# Shaping an antibody Fv against a cyanobacterial DUF433 protein

The target is a DUF433 domain-containing protein from an unclassified cyanobacterium, possibly just one domain of it.

Target sequence: MQPFTRITCDSEFMAGKPCIRHLPITVETIISMMASHYSTAEIRQTYPELEEADFKEVIAYAKWRIQETNPIDIGNKKVEKICESAT

Starting antibody Fv: VH: QVQLVQSGAEVRKPGASVKVSCKASGDTFSIPALSWVRQAPGQGLEWMGGIFPVLDMTNYAQAFQGRVTITANESTSTAYMELSSLRSEDTAIYYCARLTGDHFVLDYWGAGTLVTVSS VL: DIQMTQSPSTLSASIGDRVTITCRASEGIYNDLAWYQQKPGKAPKLLIYKASSLQSGAPSRFSGSGSGTDFTLTISSLQPDDFATYYCQQNYRFPLTFGGGTKLEIK

The two are predicted to dock like this:
């Protein structure tokens, strides 16, 4: 299991949505832009704060959230709690 | 805004296959993920699976593993669900729905496609 | 798979009543729960996400509460438009699973 050092969730920031490195840029926004066929270069034109490693981690995080085989244990539990909702 | 347009009703015999389409339309907004949910007459909702084109992934509920195939054509913004080895119990309305990337909720639904399996 | 149990399966109520529908998960799902409303012949419609967040366009008389395994949908004052079937759904882990539904009928 892989830790996500570039994905942040703060219940008092962006309504608790998963964001990139405390920036006001959500994982959903980036995935949606990729789904609209924007390249990472084009996304960085809109969000110049983004780094190449951010896109790799956004993809890995989204894949991890989708996999049904993420059982609750010490490692999986920590990753599953990265983005808890606000209180 | 986002509209999900499904193909028309289908009738099949037991043992056959059916393929239902779901086209996203509206502005240039794309679908980050799409799910298929079915509802037999008078019954509840059953999630069948979903496709995540940007991630090149699919996920299927265990009950449908081996019988369902979900695909997408990103250039046409169209997803497909194919269900094989049909039985009378597969008679249902099949919905496609957008799955949000952050909360995994189904916020926009197609109108449904009735599939009837009868001998 | 995470099993979702709704109760009651059928509920009869009068206009103006306060209505409560419950949903229980077979394991802890934090607040990763959604509620949907479905009217006959129509697709379901999202009402509540993250257990308590009201979807844009949903009437304010709908509210959700709970966390962990026990969740409630409340309609504070029942209106004619609210007679429908309600489903909970967990979105904590795939496969996504729905409760069996609660049919809300006029008394």
């Amino acid at each position: 299991m892989q830790p996500f050092t570039r994905i942040t969730c703060d219940s008092e920031f962006m309504a608790g949505k998963p964001c990139i490195r405390h920036l006001p840029i959500t994982v959903e926004t980036i995935i949606s832009m990729m789904a609209s066929h924007y390249s990472t270069a084009e996304i960085r034109q809109t969000y110049p704060e983004l780094e190449e490693a951010d896109f790799k981690e956004v993809i890995a995080y989204a894949k991890w959230r989708i996999q049904e085989t993420n059982p609750i244990d010490i490692g999986n539990k920590k990753v599953e709690k990265i983005c808890e909702s606000a209180t | 805004q986002v509209q999900l347009v499904q193909s028309g009703a289908e009738v099949r015999k037991p043992g056959a296959s059916v393929k239902v389409s779901c086209k996203a339309s509206g502005d240039t907004f794309s679908i980050p993920a799409l799910s298929w949910v079915r509802q037999a007459p008078g019954q509840g909702l059953e999630w069948m699976g979903g496709i995540f084109p940007v991630l090149d992934m699919t996920n299927y509920a265990q009950a449908f593993q081996g019988r369902v195939t979900i695909t997408a054509n990103e250039s046409t913004s169209t997803a497909y669900m194919e269900l094989s080895s049909l039985r009378s119990e597969d008679t249902a309305i099949y919905y496609c729905a957008r799955l949000t990337g952050d909360h995994f909720v189904l916020d926009y639904w197609g109108a449904g496609t009735l599939v009837t399996v009868s001998s | 798979d995470i099993q979702m149990t709704q109760s009651p399966s059928t509920l009869s109520a009068s206009i103006g009543d306060r209505v409560t529908i419950t949903c229980r998960a077979s394991e802890g799902i934090y607040n990763d729960l959604a509620w949907y409303q479905q009217k006959p012949g129509k697709a379901p419609k999202l009402l509540i996400y993250k257990a308590s967040s009201l979807q844009s366009g949903a009437p304010s008389r709908f509210s959700g509460s709970g966390s962990g395994t026990d969740f409630t949908l409340t309609i504070s004052s029942l209106q004619p438009d609210d007679f429908a079937t309600y489903y909970c759904q967990q979105n904590y882990r795939f496969p996504l699973t729905f409760g069996g539904g609660t049919k809300l009928e006029i008394k």

The site is largely helical, spanning target Val27 to Ser36 and Ile59 to Gln67, with flanking loops around Lys17 and Thr69. Numbering is sequential along each chain, rather than by an antibody scheme. All structures and binding effects here are computed, not measured. The starting Fv has no convincing placement on the target.

## 1. Heavy-chain S30G/G101I

With S30G/G101I, the binder is predicted to bind more tightly, and this becomes the best design so far. A credible pose appears, with backbone hydrogen bonds from Gly30 in CDR-H1 to target Ser36 and from Ile101 in CDR-H3 to target Glu28. Either change could be responsible.

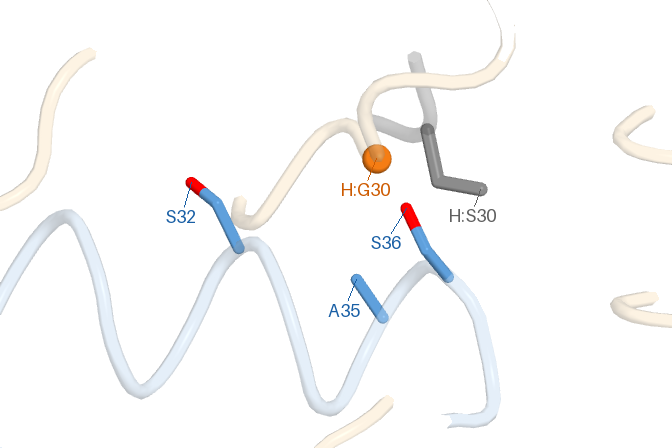
Heavy-chain S30G near target Ser32, Ala35 and Ser36, with the old side chain gray, the new orange and target residues blue. In every panel, a dashed line is a polar contact in that particular model; the text counts only contacts that most of the models share.

## 2. Heavy-chain L55W/D102E

L55W/D102E probably weakens predicted binding and is dropped. Leu55 in CDR-H2 had packed against target Ile59, Ala62 and Lys63, and Asp102 against target Lys17, with a backbone hydrogen bond to Glu28. No reliable pose remains. Both replacements are larger, so crowding is plausible.

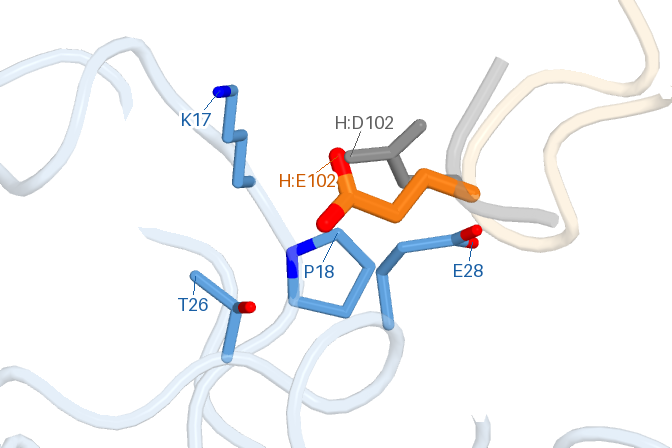
Heavy-chain D102E beside target Lys17, Pro18, Thr26 and Glu28.

## 3. Heavy-chain G30T, light-chain Y92E

G30T/Y92E is expected to weaken binding greatly and is rejected. The pose dissolves, taking with it Gly30's bond to target Ser36 and the packing of CDR-L3 Tyr92 on target Lys81. Glutamate could in principle pair with that lysine, but this combination shows no benefit.

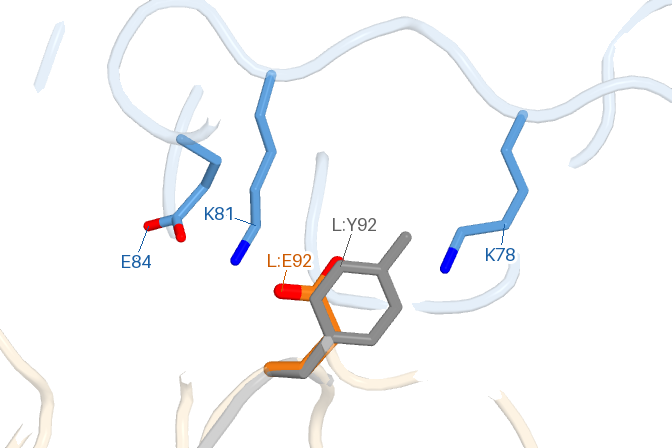
Light-chain Y92E laid onto the earlier pose, near target Lys78, Lys81 and Glu84.

## 4. Heavy-chain F29S/F52Y

F29S/F52Y makes the modelled binder stickier, and both changes are kept. Tyr52 in CDR-H2 rests on target Ile66, just as phenylalanine did. Position 29 trades packing on target Ser32 for a glancing touch on Ser36, and heavy-chain Thr28 loses its backbone bond to Ser36. These contacts don't explain the gain.

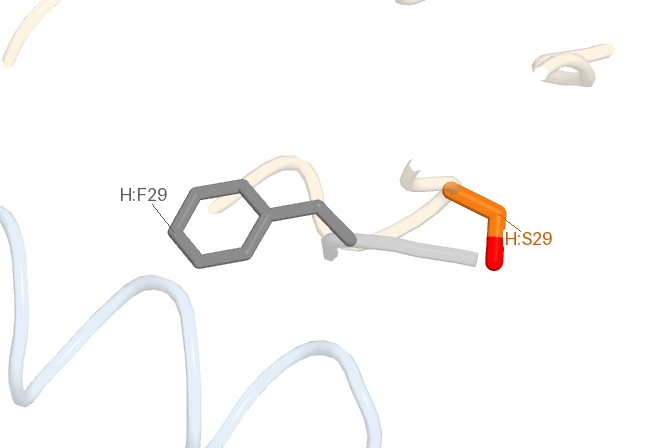
Heavy-chain F29S, with the old binder laid onto the new pose and no target residue close enough to draw.

## 5. Heavy-chain G30Y/Y52R

The predicted effect of G30Y/Y52R is strongly unfavorable, so it is discarded. The model cannot place the Fv with confidence. Arginine puts a charge where a ring covered hydrophobic target Ile66, and tyrosine adds bulk where Gly30's backbone met target Ser36. Either could be costly.

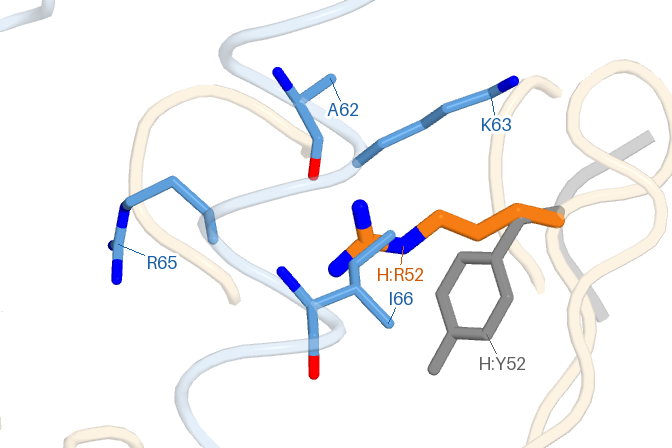
Heavy-chain Y52R laid onto the earlier pose, near target Ala62, Lys63, Arg65 and Ile66.

## 6. Heavy-chain I101H/F104H

Carrying I101H/F104H, the binder is predicted to fall far behind the best design so far, which stands. His101 packs on target Ile31, but positions 101 and 102 both lose their backbone bonds to Glu28. His104 keeps target Arg65 while giving up Phe104's contact with Ile66. Polar rings seem poor substitutes on this hydrophobic patch.

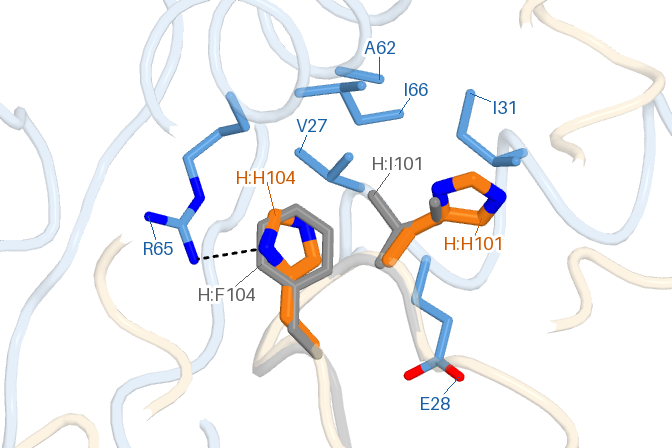
Heavy-chain I101H/F104H among target Glu28, Ile31, Arg65 and Ile66.

## 7. Heavy-chain S29K/M57L

With S29K/M57L, predicted binding is much looser, and neither change is retained. Ser29 only grazed the target, whereas Met57 in CDR-H2 lay across its Lys63, Ile66 and Gln67. The pose is lost, perhaps because branched leucine cannot follow methionine's path, though the new lysine may equally be responsible.

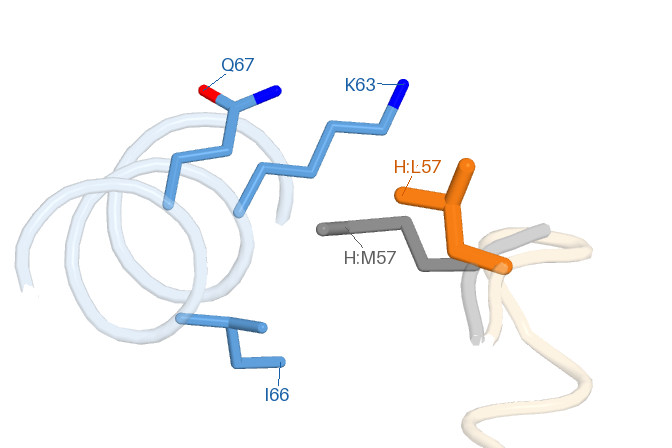
Heavy-chain M57L laid onto the earlier pose, against target Lys63, Ile66 and Gln67.

## 8. Heavy-chain P32F, light-chain Y49I

P32F/Y49I appears to leave predicted binding about unchanged and is not adopted. Phe32 keeps proline's contact with target Ile31 and exchanges Ser32 for Ile66, but heavy-chain Ile101 and Asp102 lose their backbone bonds to Glu28. New packing may offset those losses. Framework position 49 makes no lasting contact either way.

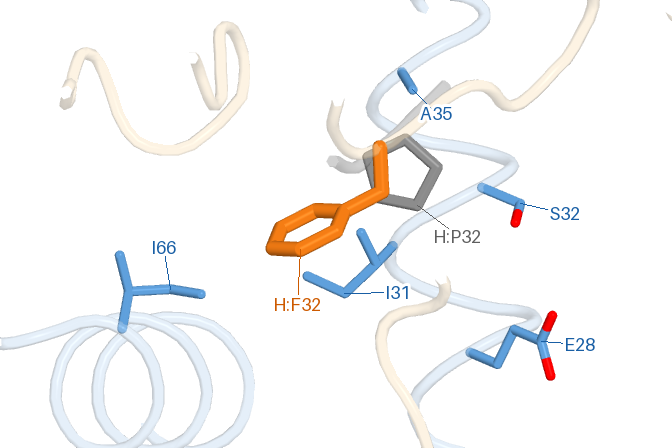
Heavy-chain P32F near target Glu28, Ile31, Ser32 and Ile66.

## 9. Heavy-chain Y52M, light-chain F94T

Y52M/F94T is expected to weaken binding severely and is set aside. Both original rings, Tyr52 and CDR-L3 Phe94, packed on target Ile66. Removing them together leaves no dependable pose, so their separate importance is unclear.

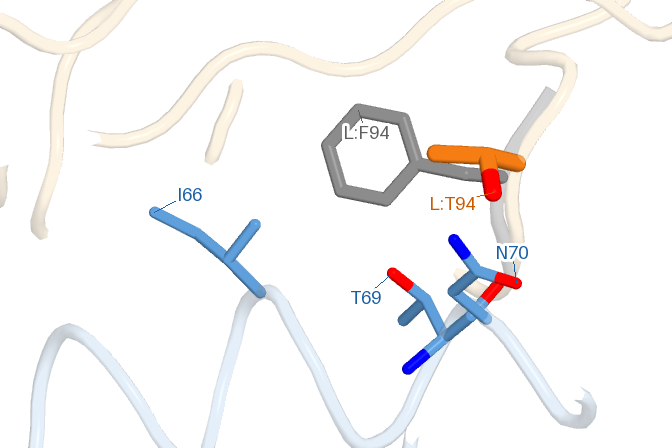
Light-chain F94T laid onto the earlier pose, near target Ile66, Thr69 and Asn70.

## 10. Heavy-chain I31M/P32N

I31M/P32N makes the modelled binder less sticky and is dropped. Met31, like isoleucine, only brushes target Ala35. Asn32 still packs on target Ile31 and now hydrogen-bonds to Ser32, but the pose shifts. Losing proline's rigidity may contribute, although the candidate with Phe32 lost no ground.

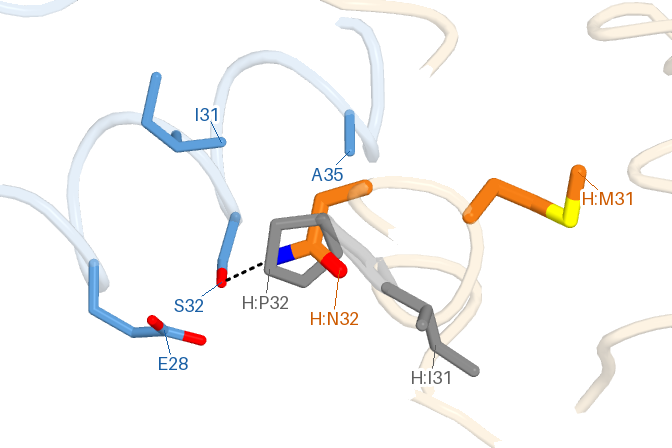
Heavy-chain I31M/P32N beside target Glu28, Ile31, Ser32 and Ala35.

## 11. Heavy-chain A33L/H103Y

The predicted effect of A33L/H103Y is favorable, and both are carried forward. Leu33 reaches target Ile31, which alanine did not, while heavy-chain Pro32 loses that contact. Tyr103 packs on target Lys17, which histidine only skimmed. Heavy-chain Ile101 adds packing on target Ala62, and Ser29 and Glu74 gain hydrogen bonds to target Ser36 and His37, respectively. The larger side chains plausibly fill unused space.

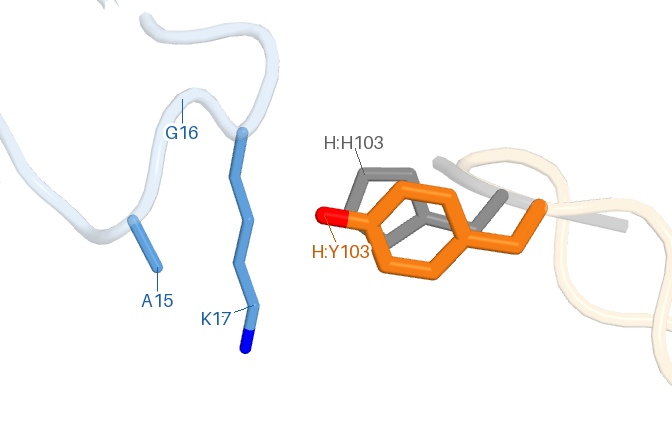
Heavy-chain H103Y beside target Ala15, Gly16 and Lys17.

## 12. Heavy-chain Y52F/I101R

Carrying Y52F/I101R, the binder is greatly impaired in predicted binding, and the pair is rejected. No credible pose survives. Phe52 has already supported one, so suspicion falls on arginine. Despite the nearby acidic target Glu28, it brings a long, charged side chain to where Ile101 packed on Ala62 and Ile66.

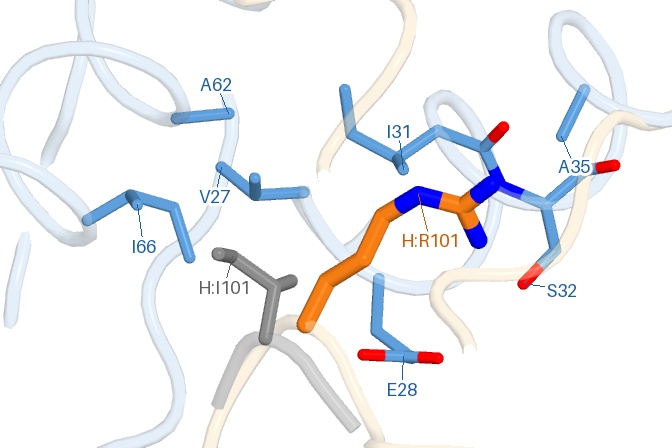
Heavy-chain I101R laid onto the earlier pose, among target Val27, Glu28, Ala62 and Ile66.

## 13. Heavy-chain Y52I/F104K

With Y52I/F104K, the binder is predicted to bind far more loosely, so the best design so far stays. The pose is lost along with two rings that covered target Ile66. Phe104 also lay against target Arg65 and Thr69, and lysine there would presumably be repelled by the arginine.

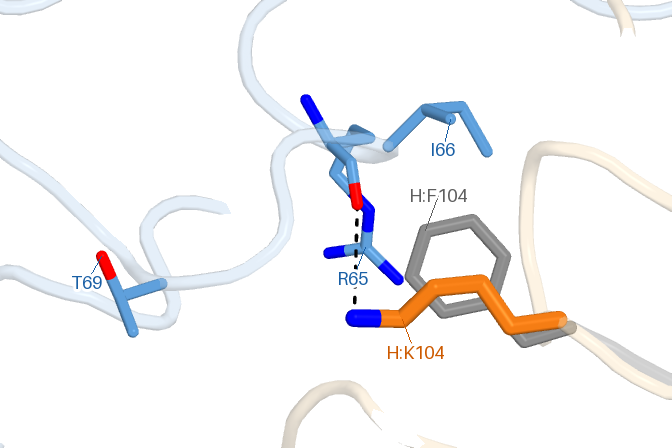
Heavy-chain F104K near target Arg65, Ile66 and Thr69.

## 14. Heavy-chain I101F/Y103H

I101F/Y103H likely weakens predicted binding and is not kept. Phe101 retains the backbone bond to target Glu28 and reaches Val27, Tyr61 and Arg65, but leaves Ile66. His103 lets go of target Lys17, and heavy-chain Leu33 loses target Ile31. The broader packing at 101 apparently cannot compensate.

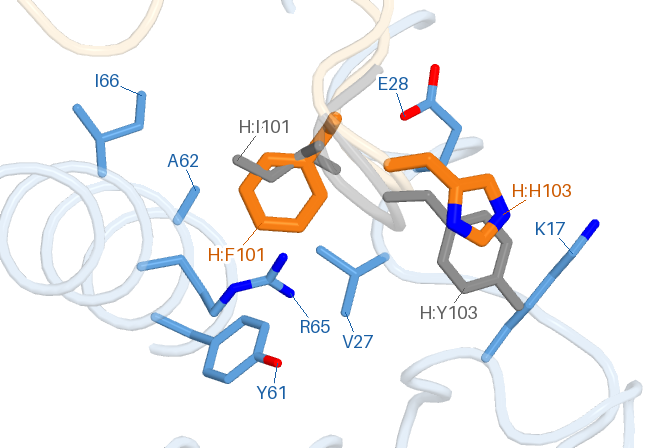
Heavy-chain I101F/Y103H among target Lys17, Val27, Glu28, Tyr61, Arg65 and Ile66.

## 15. Heavy-chain T100Y, light-chain F94N

T100Y/F94N is expected to improve binding and becomes the best design so far. Where threonine scarcely met target Glu28, Tyr100 packs against it and hydrogen-bonds to Lys17. Asn94 keeps packing on target Thr69, but trades phenylalanine's Ile66 packing and Thr69 backbone bond for a hydrogen bond to the Ile66 backbone.

Heavy-chain Asp102 gains contact with target Lys17 and bonds to Thr26 and the Glu28 backbone, and it no longer sits close to Glu28's like charge. Heavy-chain Glu74 loses target His37. The better-matched polar network may explain the gain, though neither change is isolated.

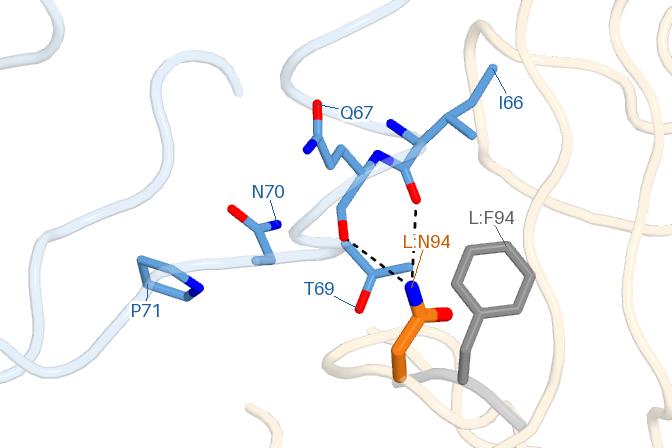
Light-chain F94N beside target Ile66, Gln67, Thr69 and Pro71.

## 16. Heavy-chain L34I, light-chain R93F

L34I/R93F makes the modelled binder no more or less sticky to speak of, and is left behind. Position 34 has no persistent target contact with either residue. Phe93 packs on target Glu68, Thr69, Pro71 and Lys78, where arginine only grazed Thr69 and Pro71, yet the extra contact brings no evident gain.

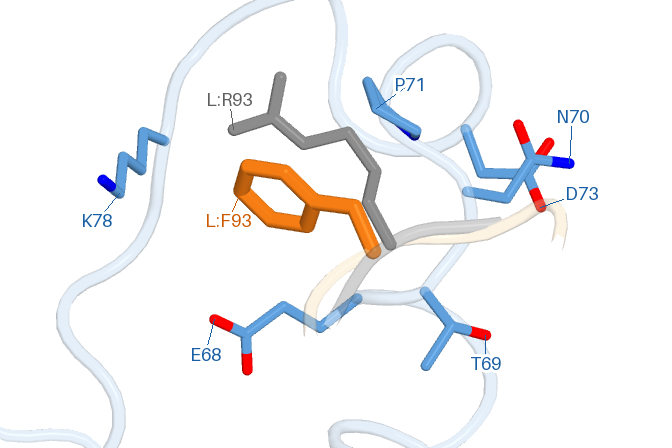
Light-chain R93F near target Glu68, Thr69, Pro71 and Lys78.

## 17. Heavy-chain N59A/D102G

The predicted effect of N59A/D102G is sharply unfavorable, and it is rejected. Alanine cannot make Asn59's hydrogen bond to the target Ile66 backbone, and glycine forfeits Asp102's bonds to Thr26 and Glu28. Heavy-chain Tyr100 loses target Lys17, and Ile101 loses packing on Val27 and Glu28. New bonds from heavy-chain Glu74 and Tyr103 seem insufficient to replace this network.

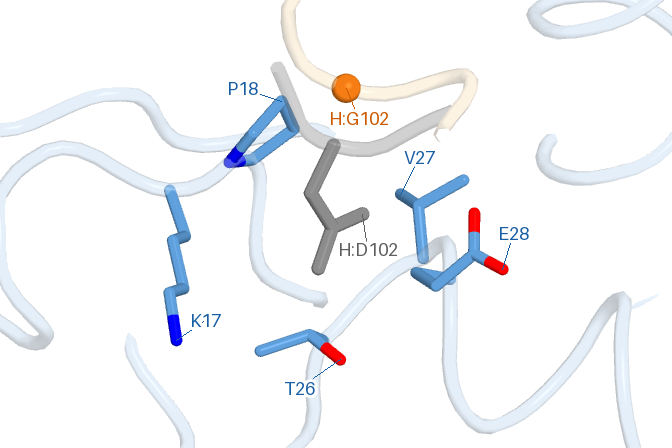
Heavy-chain D102G beside target Lys17, Pro18, Thr26 and Glu28.

## What this target asks of a binder

The best design overall is candidate 15, combining heavy-chain F29S/S30G/A33L/F52Y/T100Y/G101I/H103Y with light-chain F94N. It has a confident modelled interface and is predicted to bind far better than the start.

Final sequence: VH: QVQLVQSGAEVRKPGASVKVSCKASGDTSGIPLLSWVRQAPGQGLEWMGGIYPVLDMTNYAQAFQGRVTITANESTSTAYMELSSLRSEDTAIYYCARLYIDYFVLDYWGAGTLVTVSS VL: DIQMTQSPSTLSASIGDRVTITCRASEGIYNDLAWYQQKPGKAPKLLIYKASSLQSGAPSRFSGSGSGTDFTLTISSLQPDDFATYYCQQNYRNPLTFGGGTKLEIK

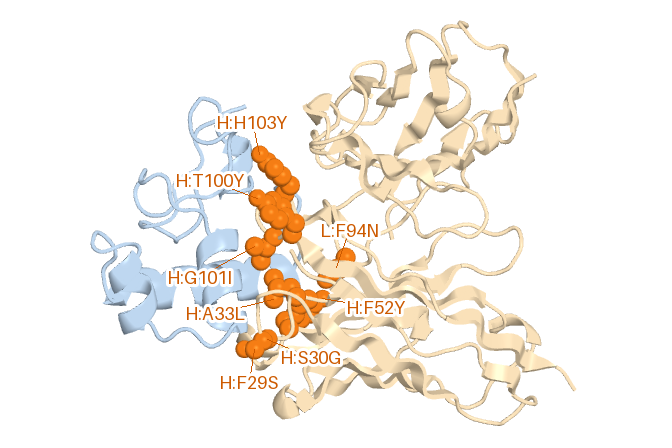
The whole final complex, with the target pale blue, the binder pale orange and side chains that differ from the start as orange spheres.

The predictions favor hydrophobic cover for the target helices. Heavy-chain Tyr52, Met57, Ile101 and Phe104 surround target Ile66, while Leu33 meets target Ile31, Val54 meets Met34 and Ala35, and Leu55 meets Ile59, Ala62 and Lys63.

Around that core, they favor well-placed polar groups. Heavy-chain Tyr100 and Tyr103 engage target Lys17, and the short Asp102 bonds to target Thr26 and the Glu28 backbone. Heavy-chain Asn59 and light-chain Asn94 both bond to the Ile66 backbone. Light-chain Asn91 makes a backbone bond to target Arg65, and Asp32 forms a salt bridge with target Lys81.

Because changes came in pairs, single-position lessons remain inferences. The predictions favor keeping an aromatic ring at heavy-chain 52, isoleucine at 101 and glycine at 30, and avoiding positive charge at 52, 101 and 104. They also argue against lengthening or removing Asp102's side chain, and against assuming that more contact always improves predicted binding.